Engineer: The target is the DUF4369 domain-containing protein from Pedobacter yulinensis.

Target sequence: MTVKTIRCYVLLSVIISIGLGCKKAVQVQPPVKGDLKINLLGNMVPQTFDIENGMFAVIQFKGSHLKYRFDLNRIDANYYVGLLAAAQKTSTTIKVYVTKQTEIVSMEK

Starting minibinder: NMMLKILKKIRDILKKIRDKVGYRLLETYIYNSEVKDESEEGKKRKKMYNKIIKILQKENRTLKRMIDQLTILIDELDN

Predicted complex (target, then binder):
């Protein structure tokens, strides 16, 4: 067993220990720039939900092959996921606003 | 390189766990949205779901950090 192999094993053990037992450090996030263009996608009916990288809901709407991302860690995620789920269940439309073409910013009944 | 293969396998396992946590988080949001908080039982259930949401968010962020750090290590060894 070489010194390089032992060093890697020690580093892996530290990473696992940090991830399993470490308290989450408070990180200062940069301010969200408020001049990003927000576009109205339209009145859409949610069809499927999936997960991307554990962090985003991926929504496919009826009549579109594009996949749209919604941040599950937003403070208001509980409300918006509720709107999406209700609209999917009842096959009703929800007005969807996006930025960068595929990132959901907000939604309205 | 056997160490590199082991690290990549561990990262793949962590990514699978992260995705399962993400699905449970989405599922919990949906269940929470269906609870009526007009009764004491409904209020108690919403409180429970909100607690679970916070735990899942913490786990999700922890898994992201572990995967990111492991990715940095893998990239260093690959070069």

Analyst: All the structures and binding effects here come from computation rather than measurement.

Engineer: The first candidate carries Asn60Phe, in the binder's second helix. How does it fare?

Analyst: The modelled interface deteriorates. Asn60 hydrogen-bonds to the backbone of Gly54, in a target loop. Phenylalanine packs against the target's Gly54, Met55 and Asn73, but its ring cannot make that bond, and the added packing apparently fails to compensate.

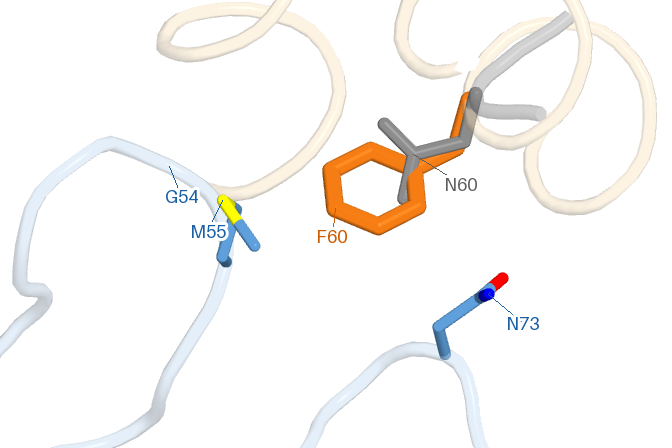
Asn60Phe beside target Gly54, Met55 and Asn73, with the old side chain gray, the new one orange and target residues blue. Dashes in these pictures mark polar contacts in a single prediction; some don't hold up in repeat predictions, and the text doesn't count them.

Engineer: What about Ser33Met, in the first helix?

Analyst: The predicted effect is negative. Ser33 sits against Gly82 on a target helix, and methionine extends the contact to Ala85. A long side chain may be awkward where the chains approach so closely, though the contacts alone don't establish that.

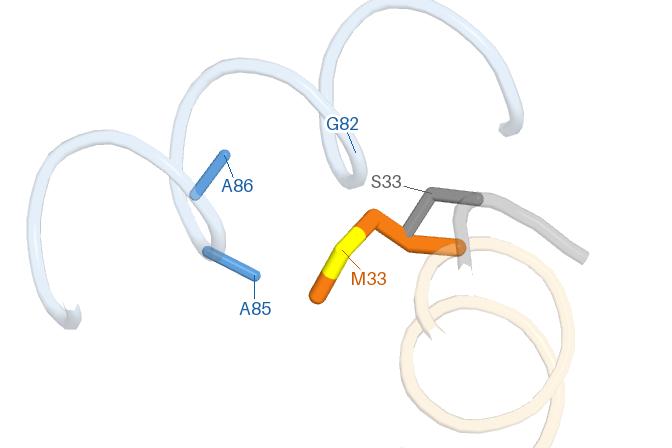
Ser33Met with target Gly82, Ala85 and Ala86.

Engineer: And Leu77Gln, near the end of the second helix?

Analyst: The score is about level. Leucine packs on the target's Cys8, whereas the polar glutamine finds no lasting partner and the pose shifts. That hydrophobic contact seems dispensable.

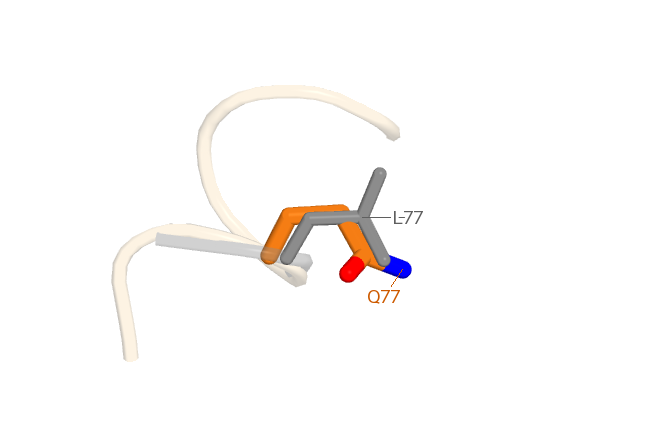
Leu77Gln, with the old binder overlaid on the new pose and no target residue near enough to draw.

Engineer: What does Leu70Gln do in that same helix?

Analyst: The predicted effect is neutral. Leucine grazes the target's Leu12, and glutamine grazes Ile16 instead. As the pose moves, binder Gln69 gains a hydrogen bond to target Ser17 and binder Arg18 meets target Met55, with no net benefit.

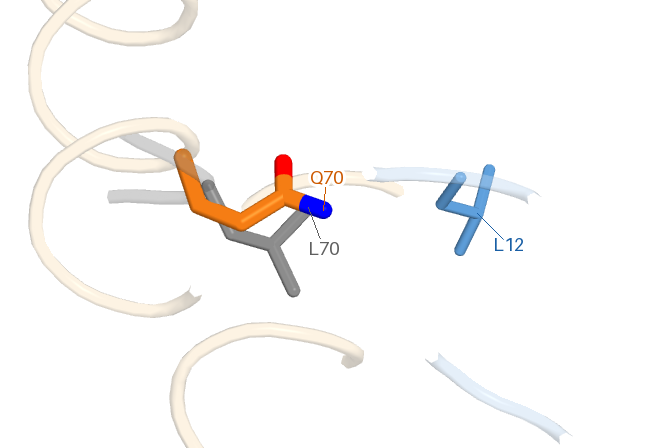
Leu70Gln with target Leu12.

Engineer: Next door, how does Gln69Ile compare?

Analyst: It is about as likely to bind as the starting design, by the model. Glutamine only brushes the target's Ile15, and isoleucine makes no steady contact, so the extra hydrophobicity has little to act on.

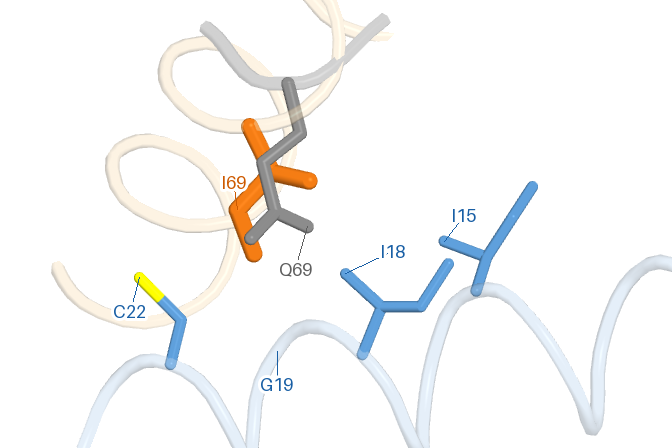
Gln69Ile with target Ile15, Ile18, Gly19 and Cys22.

Engineer: What happens with Met66Ser, also in the second helix?

Analyst: The modelled interface holds about even. Methionine rests on the target's Gly19, while the short serine loses steady contact and the pose shifts. This stretch of the binder appears to contribute little, and the starting design remains the running best.

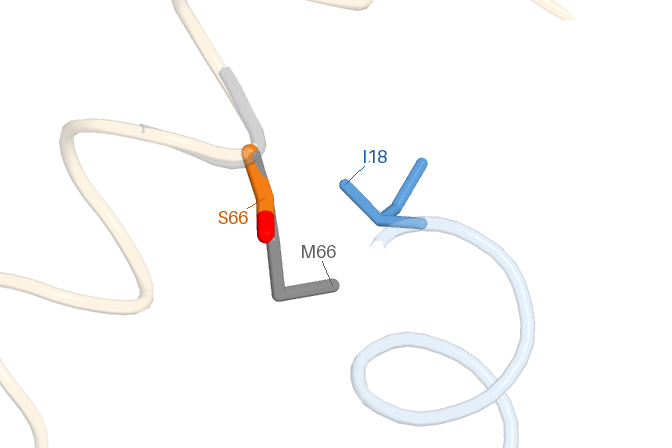
Met66Ser near target Ile18, with the old binder overlaid on the new pose.

Engineer: How about Leu26Met, in the first helix?

Analyst: The modelled interface improves. Leucine packs on the target's Ile51 and Leu72. Methionine keeps both and also reaches Phe49, on a target strand, probably because its longer, flexible chain fits further into this hydrophobic patch. The pose adjusts, and binder Ile30 gains contact with target Val81. This candidate becomes the running best.

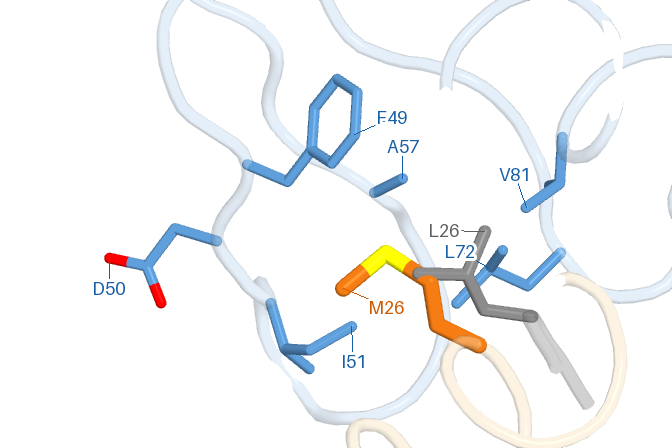
Leu26Met with target Phe49, Asp50, Ile51, Ala57, Leu72 and Val81.

Engineer: With Met26 carried forward, what does Glu34Pro do further along that helix?

Analyst: It is inferior by the score. Glu34 formed a salt bridge with the target's Lys89 at the start, but hardly reaches it in the running best. Proline packs on target Gly82, the pose shifts, and binder Ile30 loses target Val81. Proline lacks a backbone amide hydrogen, so a disturbed helix is a plausible cause.

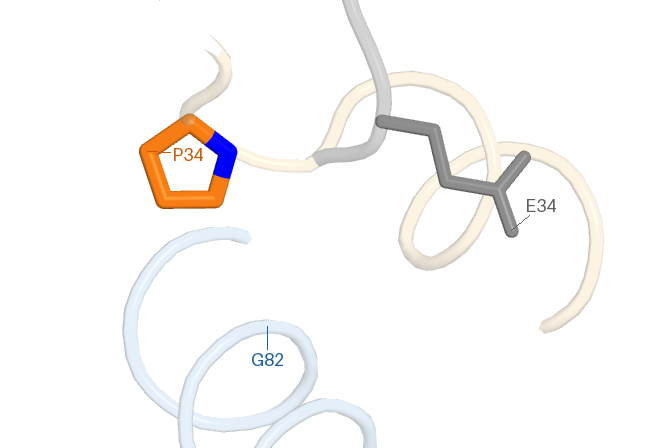
Glu34Pro near target Gly82, with the old binder overlaid on the new pose.

Engineer: And Arg18Leu, earlier in the first helix?

Analyst: By the model, binding is about equally likely. Arginine packs on the target's Asn53 and hydrogen-bonds to its backbone. Leucine gives up the bond but packs on Asn53 and Gly54 in a shifted pose. Neither the charge nor that bond looks essential.

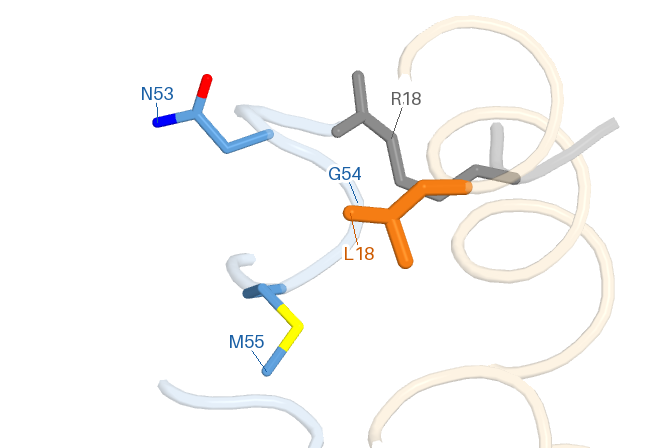
Arg18Leu with target Asn53, Gly54 and Met55.

Engineer: What comes of Asn32Glu, in the first helix?

Analyst: The predicted effect is strongly negative. Asn32 hydrogen-bonds to Asn78 on a target helix, whereas glutamate makes only glancing contact and the pose moves. An amide can both donate and accept hydrogen bonds, and the longer, charged acceptor seems a poor replacement.

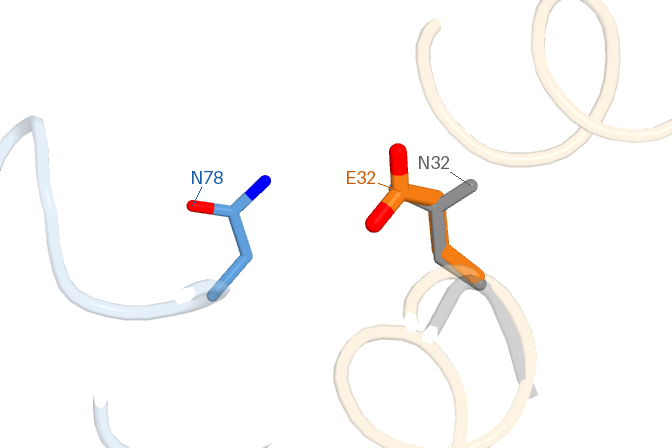
Asn32Glu near target Asn78, with the old binder overlaid on the new pose.

Engineer: Returning to binder position 60, how does Asn60Val fare?

Analyst: This candidate is much less likely to bind, by the model. Valine packs on the target's Met55 but loses the bond to the Gly54 backbone. In the shifted pose, binder Met26 gains target Ala57 and Val81, and binder Asn50 bonds to target Asn78, while binder Ile30 loses Val81. Phenylalanine and valine differ greatly in size yet both forfeit the Gly54 bond, which suggests that it matters.

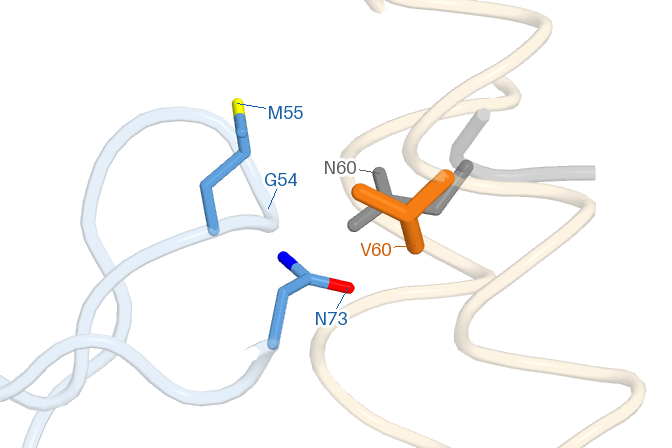
Asn60Val with target Gly54, Met55 and Asn73.

Engineer: What about Ile53His, in the binder's second helix?

Analyst: It is far inferior by the score. Isoleucine only skims the target's Asn78, yet with histidine the model cannot place the binder confidently. The contacts don't explain this. Ile53 may support the binder's own hydrophobic packing, which a polar ring could upset.

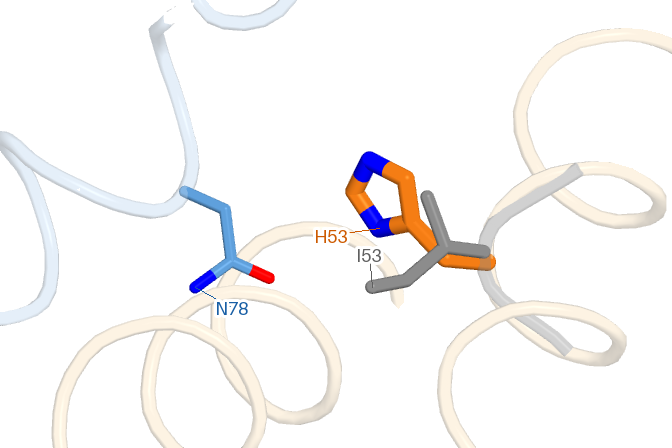
Ile53His near target Asn78, with the variant overlaid on the earlier design's pose.

Engineer: And Asn32Gly?

Analyst: The modelled interface deteriorates sharply. Without a side chain, the bond to the target's Asn78 disappears. The pose shifts, binder Met26 trades target Leu72 for Ala57, and binder Ile30 loses target Val81. Glycine may also loosen the helix, but the lost bond is what it shares with glutamate.

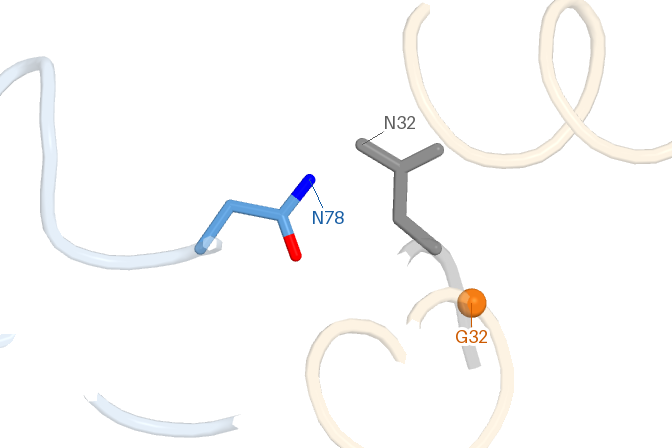
Asn32Gly with target Asn78.

Engineer: What does Arg18Tyr do?

Analyst: By the model, binding becomes far less likely. Tyrosine keeps both the backbone hydrogen bond and the packing at target Asn53, and adds Gly54, so its own contacts don't account for the drop. The pose moves and binder Ile30 loses target Val81. Since leucine is tolerated here, the rigid ring's bulk may be responsible.

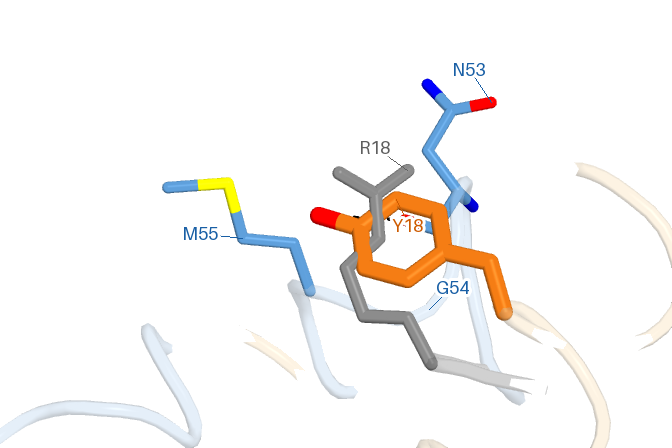
Arg18Tyr with target Asn53, Gly54 and Met55.

Engineer: How does Gly22Ala, in the middle of the first helix, compare?

Analyst: It is superior by the score and becomes the running best. Glycine lies only loosely against the target's Ile51, Gly54 and Leu72, whereas alanine packs on Ile51 and Gly54. The pose shifts and binder Asp19 also meets Ile51, although binder Arg18 and Lys64 lose their packing on target Asn53 and Met55, respectively. The methyl group probably fills a small gap, and alanine also favors a helix more than glycine does.

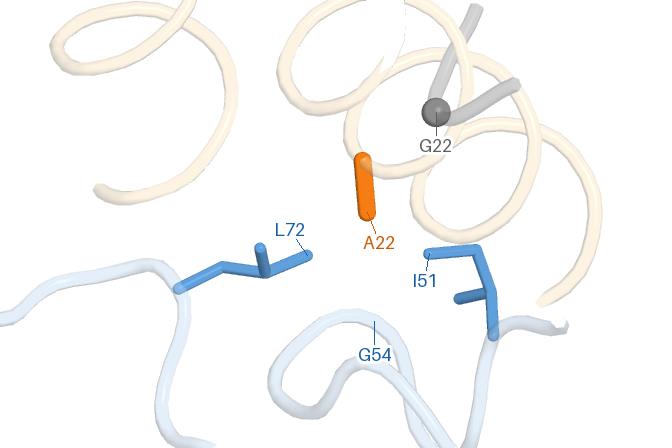
Gly22Ala with target Ile51, Gly54 and Leu72.

Engineer: With Ala22 and Met26 in place, what about the neighboring substitution Tyr23Leu?

Analyst: The predicted effect is essentially nil. Both side chains pack on the target's Ile51. Tyrosine's initial hydrogen bond to target Asp50 is already absent from the running best, so a nonpolar side chain seems sufficient. Tyr23 stays.

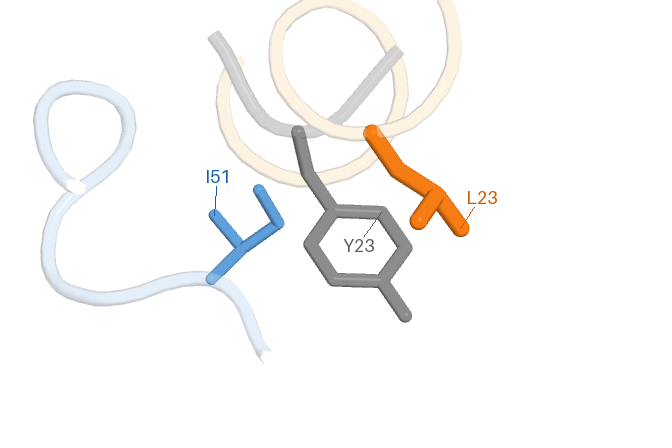
Tyr23Leu with target Ile51.

Engineer: Which design is best overall?

Analyst: The one combining Leu26Met and Gly22Ala. It is far superior to the start by the score, with a confidently predicted interface.

Final sequence: NMMLKILKKIRDILKKIRDKVAYRLMETYIYNSEVKDESEEGKKRKKMYNKIIKILQKENRTLKRMIDQLTILIDELDN

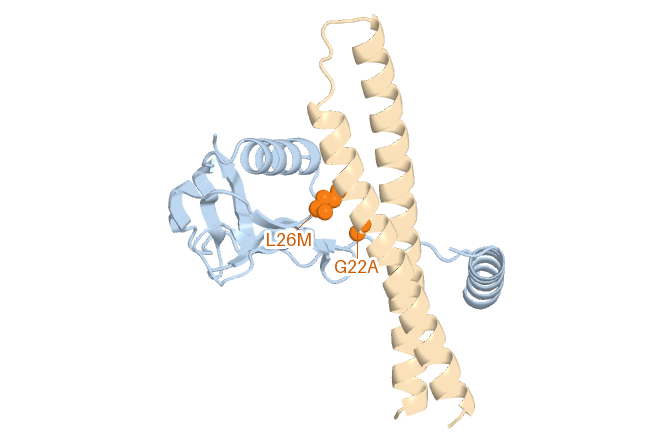
The final complex, with the target pale blue, the binder pale orange and side chains that differ from the start as orange spheres.

Engineer: So what does this target want from a binder?

Analyst: The predictions favor close hydrophobic packing from the binder's first helix: small Ala22 against target Ile51 and Gly54, and flexible Met26 against target Phe49, Ile51 and Leu72. Binder Tyr29 and Ile30, never varied here, extend the interface onto the target helix around Val81, and Tyr29 also bonds to the backbone of target Leu72. Binder position 23 accepts tyrosine or leucine.

They also favor asparagine at binder position 60, bonded to the target's Gly54 backbone, and at position 32, although its bond to target Asn78 is not a steady feature of the final model. Binder positions 66, 69, 70 and 77 tolerate the substitutions tried, even though Met66 ends up against target Ile16 and Leu20.

In the binder, the predictions argue against hydrophobic replacements for Asn60, glutamate or glycine at 32, tyrosine at 18, methionine at 33, proline at 34 and histidine at 53. Added contacts appear to help only when they fit without costing an important hydrogen bond or disturbing the packing nearby.